The target was the dinitrogenase iron-molybdenum cofactor protein from Bacillota, possibly a single domain of it.

Target sequence: MMKIAVAAEGDKVSLHFGKCPEFRVFHVEGGKVQALETLRNPGDEPGAIPDFLAEHGVSVVIAGGMGPRAEKLLKDSGIQVVTGVLGPVEDIVKSYLEGSL

Starting nanobody, numbered sequentially like the target: QVQLVESGGGLVQAGDSLRLACAASGITFSSTSMGWFRQAPGKEREYIARIGYIGLRTYYADSVKGRYTISRDNAKNTAYLQMNSLKPEDTANYYCAARVPVRDGNVTYLEQYWGQGTQVTVSS

Co-folded model of the target and the binder:
């Protein structure tokens, strides 16, 4: 079971990892989405979001943009970081799982 | 029920050190992020420090960086704040905080719980 968290604003990937309202979390097994859940942004205290995602067992984070400190904290926790993507959350996750991001 | 009890406050002189403790109950302490805030009279509550539990990462507000150290002892369910080189502007009521995951259906968020505070007064 792998967990992919997408920084989301509505149905679209957010440009703002630190300010997005929520993270849409896709539970993936065998290349297929098995479940969905939502993590509300825990706020802007230093390290709060990376720590929260790591606690939740997230393996991959996808966002439109991310600051270097957040990226480092995520990578230090063993989380794969994918940035520079935009569009509907479901389309981006499908592309990631197909290897076309 | 979550309960956070601060201790260790008091009256000290500028330049002194003081160690605050926060005893926690009603939570799974070893998987809870702990923090310290302070509030001087007539001012808004100010974030001071936070300690996570994964990798035990620590974070500090610029106003206390280098002078304060947050730590935790999971065997005692207690977080600590070591305060060195105290200044009169550090005078405040110091609050312990815990961030506890809450699940509501398919949504998870962090809920923050507060202690009642312990007063630190630094005289010049």
């Amino acid at each position: 079971m792998m967990k992919i968290a997408v920084a989301a604003e509505g149905d679209k990937v957010s440009l703002h990892f630190g300010k997005c309202p929520e993270f849409r979390v896709f539970h993936v097994e065998g290349g297929k989405v098995q479940a969905l859940e939502t993590l509300r942004n825990p706020g802007d205290e230093p390290g709060a979001i990376p720590d929260f995602l790591a606690e939740h067992g997230v393996s991959v984070v996808i966002a439109g943009g991310m600051g270097p400190r957040a990226e480092k904290l995520l990578k230090d926790s063993g989380i794969q970081v994918v940035t520079g993507v935009l569009g509907p959350v479901e389309d981006i996750v499908k592309s990631y799982l197909e290897g076309s991001l | 029920q979550v309960q956070l009890v601060e201790s260790g406050g008091g009256l000290v002189q500028a330049g002194d050190s003081l160690r605050l403790a926060c005893a926690a109950s009603g939570i799974t302490f070893s998987s809870t992020s702990m923090g310290w805030f302070r509030q001087a009279p007539g001012k808004e509550r100010e974030y001071i420090a936070r300690i996570g539990y994964i990798g035990l990462r620590t974070y500090y507000a610029d106003s206390v960086k280098g002078r304060y150290t947050i730590s935790r002892d999971n065997a005692k369910n207690t977080a600590y704040l070591q305060m060195n080189s105290l200044k009169p502007e550090d005078t405040a009521n110091y609050y312990c905080a815990a961030r506890v995951p809450v699940r509501d259906g398919n949504v998870t968020y962090l809920e923050q719980y507060w202690g009642q505070g312990t007063q630190v007064t630094v005289s010049s």

Every structure and binding call here came from prediction, and none was measured.

The prediction flagged p.Val107Trp as probably far looser than the starting design. The binder's Val107, in CDR3, had rested against target Arg40, but with tryptophan there was no reliable model of the complex. The large ring may not have fit beside that target strand.

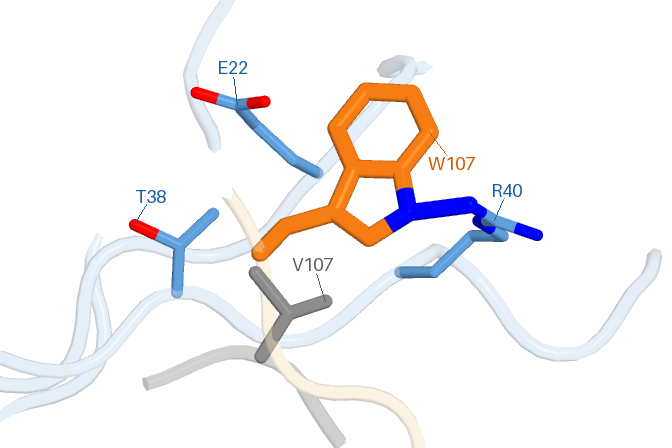
p.Val107Trp near target Thr38 and Arg40, with the old side chain in gray, the new one in orange and target residues in blue. Dashes in these pictures mark polar contacts in a single prediction; only those that persist from model to model count as bonds in the text.

The bottom line on p.Thr32Ser/p.Gly55Leu/p.Val102Ile/p.Thr108Ile was improved predicted binding, and all four mutations were carried forward. In CDR3, Ile108 kept threonine's backbone hydrogen bonds to target Thr38 and Arg40 and its packing against target Leu39 and Phe52, a greasy patch that plausibly suited isoleucine better. Binder Leu55 brushed a target helix, while Ser32 and Ile102 made no lasting contact. No single mutation could claim the gain.

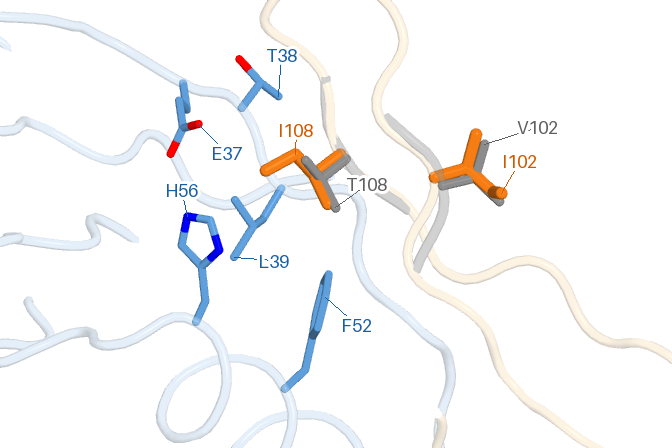
p.Thr108Ile and p.Val102Ile, with target Thr38, Leu39 and Phe52.

With p.Arg57Glu/p.Arg103Ser/p.Asn106Thr/p.Tyr109Ile in place, predicted binding was far worse than for the best design so far, and no dependable complex emerged. Binder Arg57 and Arg103 had formed salt bridges with target Asp51 and Glu37, respectively. Removing both, and putting a negative charge near Asp51, was a likely cause, though the other mutations may have contributed.

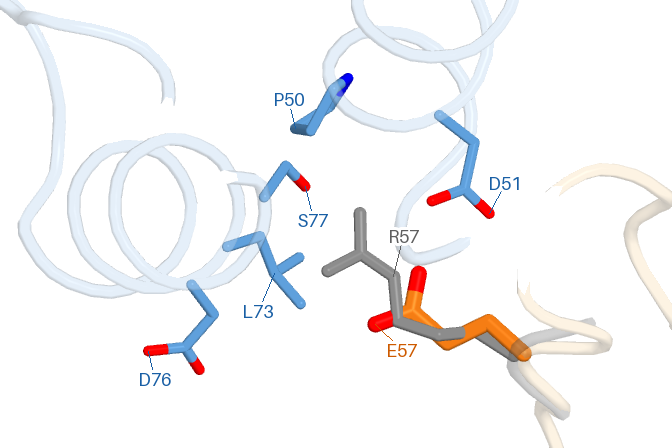
p.Arg57Glu overlaid on the earlier design's pose, near target Asp51, Leu73 and Ser77.

The p.Ile54Phe/p.Arg57Tyr/p.Arg99Lys/p.Asn106Leu mutant was expected to bind far less avidly than the best design so far. In CDR2, Tyr57 still lay against target Leu73 but lost arginine's salt bridge and hydrogen bonds. Binder Lys99 preserved a salt bridge to target Glu45, and Phe54 added contacts with the target helix, apparently without making up the difference.

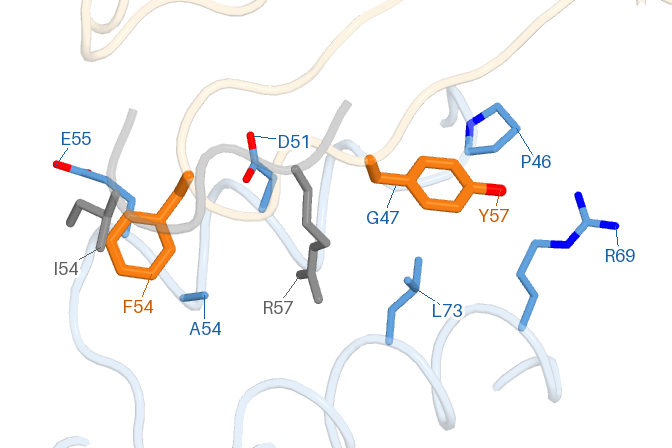
p.Arg57Tyr and p.Ile54Phe, with target Asp51, Glu55 and Leu73.

Modelling marked p.Arg50His/p.Arg57Val as probably much looser than the best design so far. Binder Arg50, in CDR2, had paired with target Glu45 and Asp51, whereas histidine reached only target Pro46. Val57 had no stable partner. Short, largely uncharged side chains seemed a poor answer to this acidic surface.

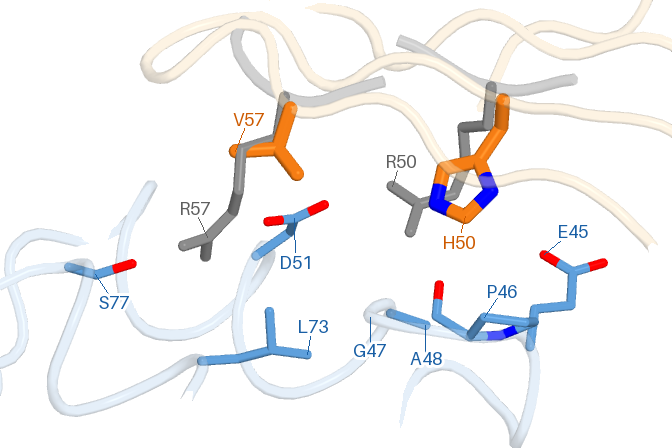
p.Arg50His and p.Arg57Val, with target Glu45, Pro46 and Asp51.

For p.Arg50Tyr/p.Leu55Ile, the upshot was much poorer predicted binding. Binder Tyr50 hydrogen-bonded to target Asp51, and Ile55 leaned on the same residue. A neutral hydroxyl was probably a weak substitute for arginine's salt bridges.

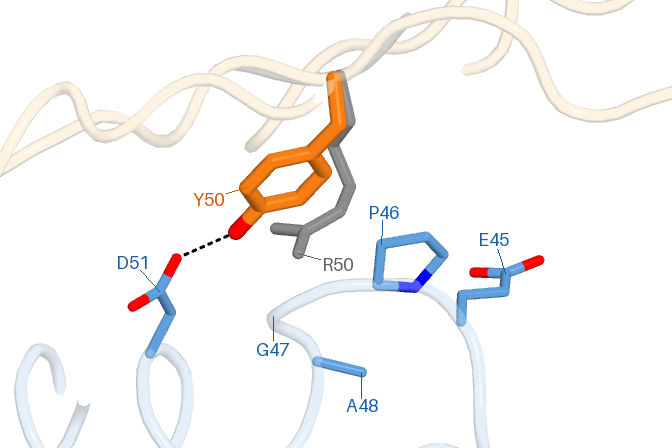
p.Arg50Tyr, with target Glu45, Pro46 and Asp51.

With p.Tyr53Phe/p.Asn106Lys, the modelled binder engaged the target about as well as the best design so far, and the mutations were not kept. Binder Phe53 met target Glu55 just as tyrosine had, suggesting that the hydroxyl was dispensable. Lys106 held target Thr38 through its backbone, as asparagine had.

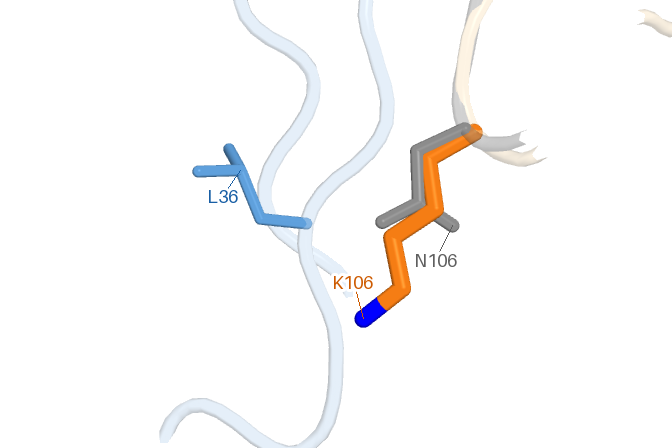
p.Asn106Lys beside target Leu36.

The p.Arg57Tyr/p.Tyr59Ile/p.Ile108Tyr/p.Leu110Thr mutant was predicted to bind much less avidly than the best design so far. Binder positions 57 and 59 lost their salt bridge and hydrogen bond to target Asp51. Tyr108 picked up target Glu37 and His56 but left target Phe52, while Thr110 kept leucine's partners. Both loops changed, so the cost could not be assigned to either.

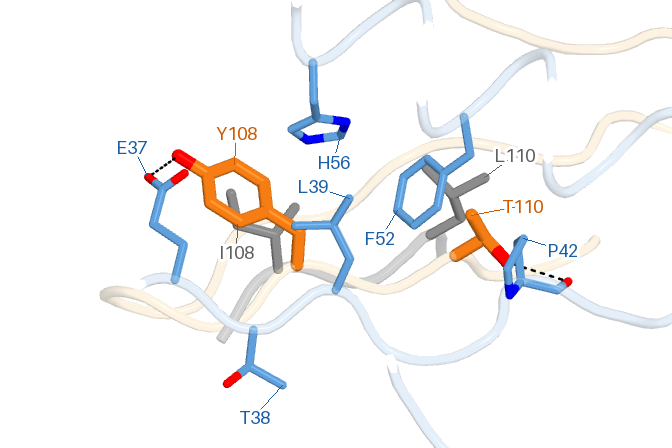
p.Ile108Tyr and p.Leu110Thr, with target Leu39, Pro42, Phe52 and His56.

The prediction flagged p.Arg57Lys as probably far looser than the best design so far. Lysine kept a hydrogen bond to target Ser77 but lost the salt bridge to target Asp51 and all contact with target Leu73. Charge alone was evidently insufficient here: arginine's longer reach and broad guanidinium group seemed to let it hold these partners together.

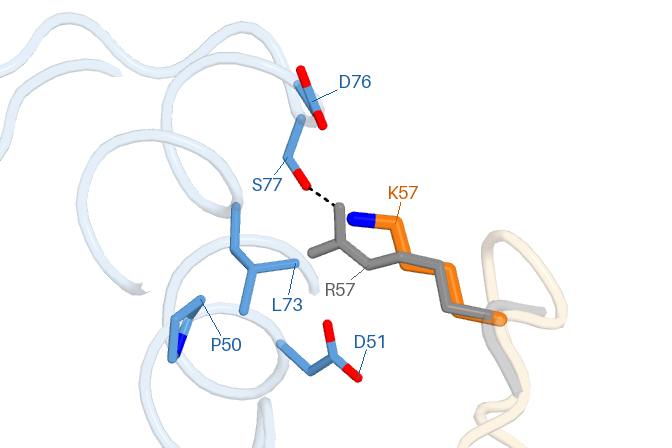
p.Arg57Lys, with target Asp51, Leu73 and Ser77.

The bottom line on p.Arg50Gln/p.Ile54His/p.Tyr59Glu/p.Ile108Ser was a large drop in predicted binding. Binder Gln50 offered target Asp51 only a hydrogen bond, and Glu59 traded tyrosine's contacts for a salt bridge with target Arg69. Ser108 kept its backbone bonds but looked too small to cover target Leu39 and Phe52.

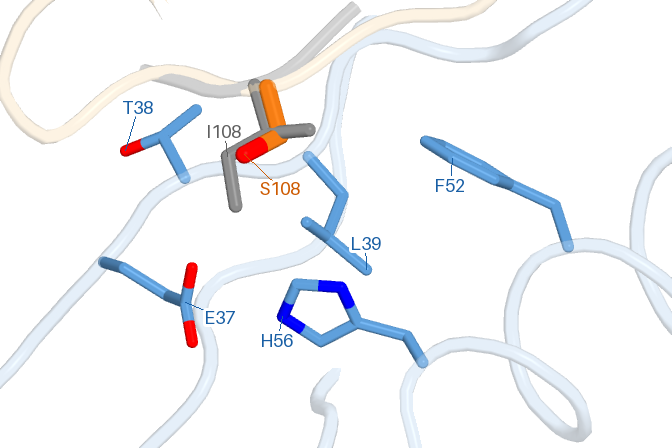
p.Ile108Ser, with target Thr38, Leu39 and Phe52.

With p.Arg50Tyr/p.Leu110Tyr in place, the target was engaged far worse in the model than by the best design so far. Binder Tyr110 sat against target Pro42 and Phe52 as leucine had, but Tyr50 only grazed target Asp51. The missing Arg50 salt bridges were again the likelier explanation.

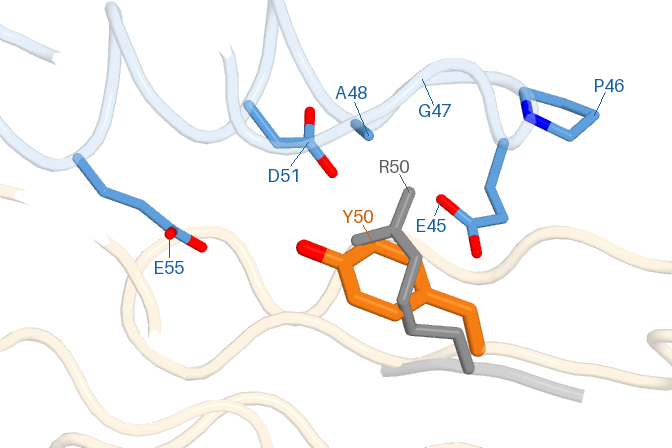
p.Arg50Tyr, with target Glu45, Asp51 and Glu55.

The p.Leu55Gly/p.Ile102Val/p.Val107Thr/p.Ile108Thr mutant was expected to bind less avidly than the best design so far. Three of these mutations restored starting residues. Binder Gly55 fell out of contact, and Arg103 lost its salt bridge to target Glu37. Thr107 and Thr108 kept the existing partners, though their more polar side chains may have packed less favorably.

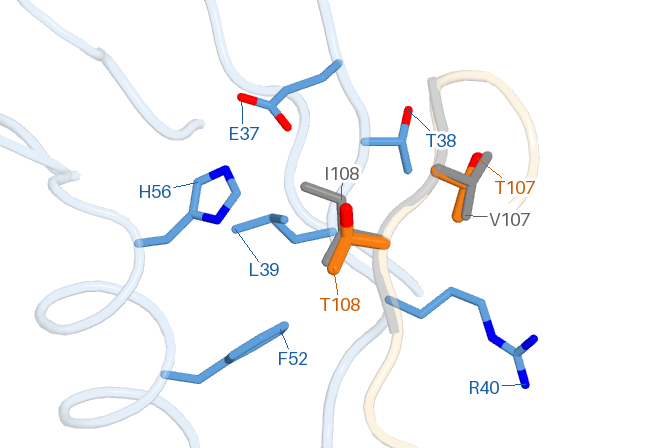
p.Ile108Thr and p.Val107Thr, with target Leu39, Arg40 and Phe52.

Modelling marked p.Leu55Met/p.Asn106Glu/p.Ile108Thr/p.Tyr109Glu as probably looser than the best design so far. Binder Glu109 gained a salt bridge to target Arg40, but Thr108 lost touch with target Phe52. Reduced hydrophobic packing, or extra negative charge against an acidic target, may have outweighed the new pair.

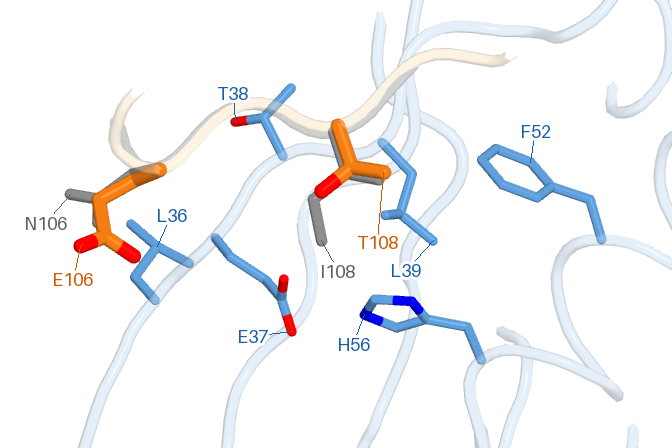
p.Ile108Thr and p.Asn106Glu, with target Leu36, Thr38 and Phe52.

For p.Asn106His, the upshot was essentially unchanged predicted binding, and asparagine stayed. The binder's backbone hydrogen bond to target Thr38 survived, as it had with lysine. This position appeared to work through its main chain.

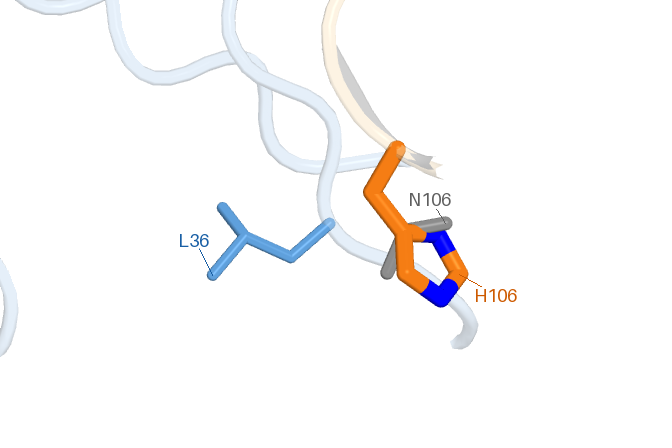
p.Asn106His beside target Leu36.

With p.Ile108Leu/p.Leu110Ile, the modelled binder engaged the target worse than the best design so far did. Both CDR3 residues kept their partners, and Leu108 added target His56, while binder Arg99 stopped packing against target Pro42. The contacts did not clearly explain the decline, though side-chain branching may have mattered around target Phe52.

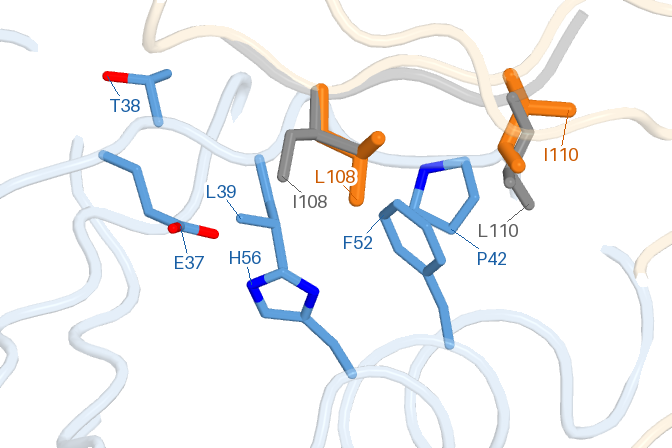
p.Ile108Leu and p.Leu110Ile, with target Leu39, Pro42 and Phe52.

The p.Arg50Val/p.Leu55Tyr/p.Arg99Tyr/p.Asn106Leu mutant was predicted to bind far less avidly than the best design so far, with no trustworthy complex to inspect. Binder Arg50 and Arg99 had supplied the salt bridges to target Glu45, so that acid was presumably left without a charged partner.

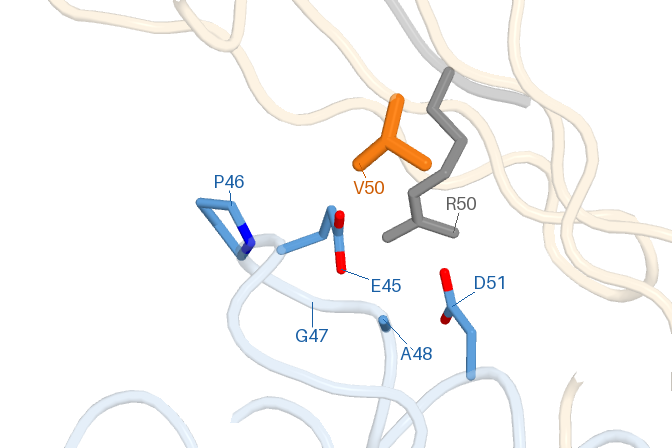
p.Arg50Val, with target Glu45, Pro46 and Asp51.

The prediction flagged p.Gly52Ser/p.Leu55Gly/p.Tyr59Lys/p.Asn106Tyr as probably much looser than the best design so far. Binder Tyr59 had covered target Pro46 and Gly47 and hydrogen-bonded to target Asp51, but lysine made only glancing contact. Nearby, binder Arg57 let go of target Leu73, hinting that the ring had helped support it. Ser52, like glycine, hardly reached target Glu55.

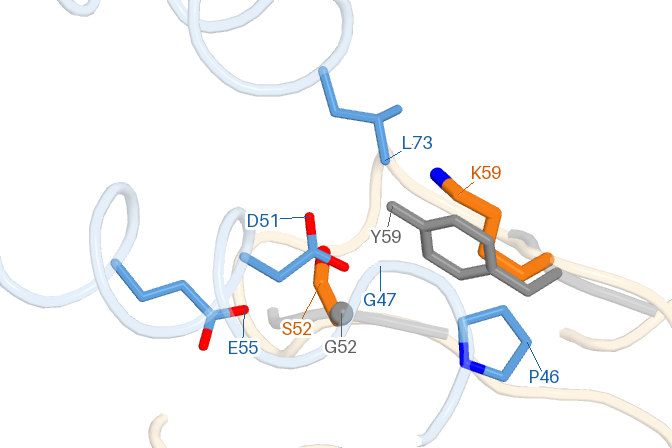
p.Tyr59Lys and p.Gly52Ser, with target Pro46, Asp51, Glu55 and Leu73.

The bottom line on p.Tyr53Gly/p.Gln112Arg was improved predicted binding, and both mutations were carried forward. In CDR3, Gln112 had only skimmed target Glu45, whereas arginine formed a salt bridge with it, just as binder Arg50 gave up its own. Gly53 shed most contact with target Glu55, but binder Ile54 gained a backbone hydrogen bond to it. The new charge, a more flexible CDR2, or both could have helped.

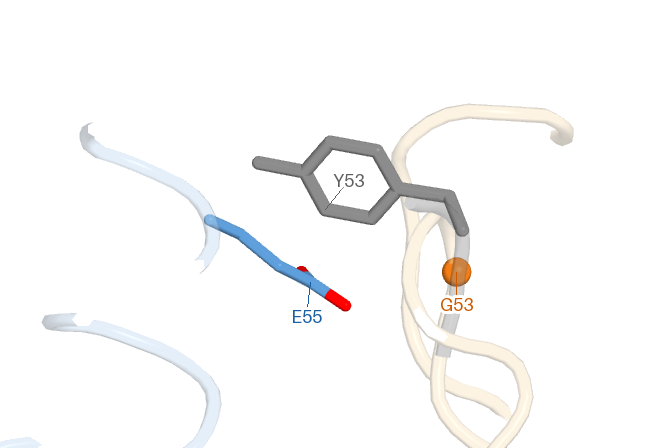
p.Tyr53Gly beside target Glu55.

With p.Gly52Ser in place, the target was predicted to be engaged better than by the best design so far, and the mutation was kept. Serine nestled against target Asp51 and hydrogen-bonded to target Glu55, which also gained a backbone bond from binder Gly53. The same serine had made little contact in an earlier variant that still carried Tyr53, so its benefit probably depended on the surrounding loop.

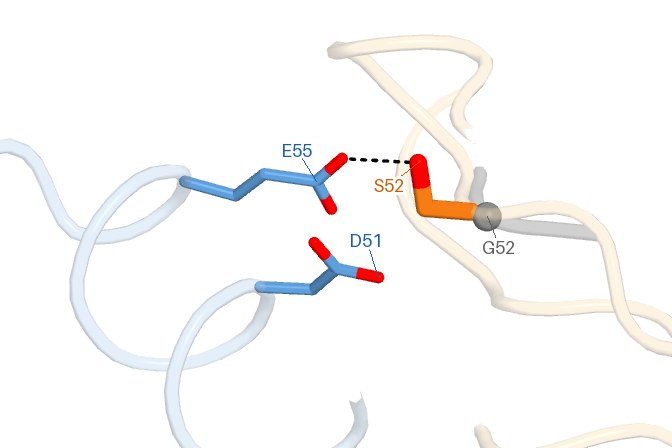
p.Gly52Ser, with target Asp51 and Glu55.

That variant was the best overall, with a confidently modelled interface and far better predicted binding than the start. It carried p.Thr32Ser/p.Gly52Ser/p.Tyr53Gly/p.Gly55Leu/p.Val102Ile/p.Thr108Ile/p.Gln112Arg.

Final sequence: QVQLVESGGGLVQAGDSLRLACAASGITFSSSSMGWFRQAPGKEREYIARISGILLRTYYADSVKGRYTISRDNAKNTAYLQMNSLKPEDTANYYCAARVPIRDGNVIYLERYWGQGTQVTVSS

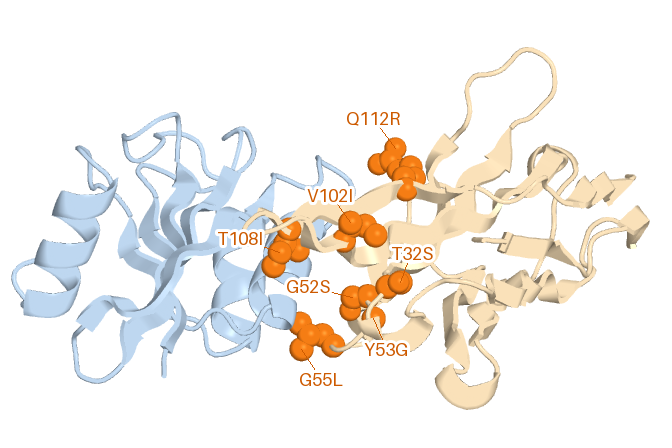
The final complex, with the target in pale blue, the binder in pale orange and side chains that differ from the start as orange spheres.

The predictions favored a binder that met this target's acids with arginines: Arg50 and Arg57 at target Asp51, Arg99 and Arg112 at target Glu45, and Arg103 at target Glu37. Binder Tyr59 added an aromatic ring over target Pro46 and a hydroxyl for Asp51. Target Glu55 was best served by small binder residues, Ser52 and Gly53, alongside backbone hydrogen bonds from Ile54 and Leu55.

In CDR3, the models favored backbone pairing with target Thr38 and Arg40, a compact Val107, and hydrophobic Ile108 and Leu110 against target Phe52. Binder position 106 tolerated other side chains. The changes to avoid were tryptophan at 107 and replacing Arg57, even with lysine. Every variant that replaced Arg50, Tyr59 or Ile108 also had poorer predicted binding, although those mutations were never tried alone.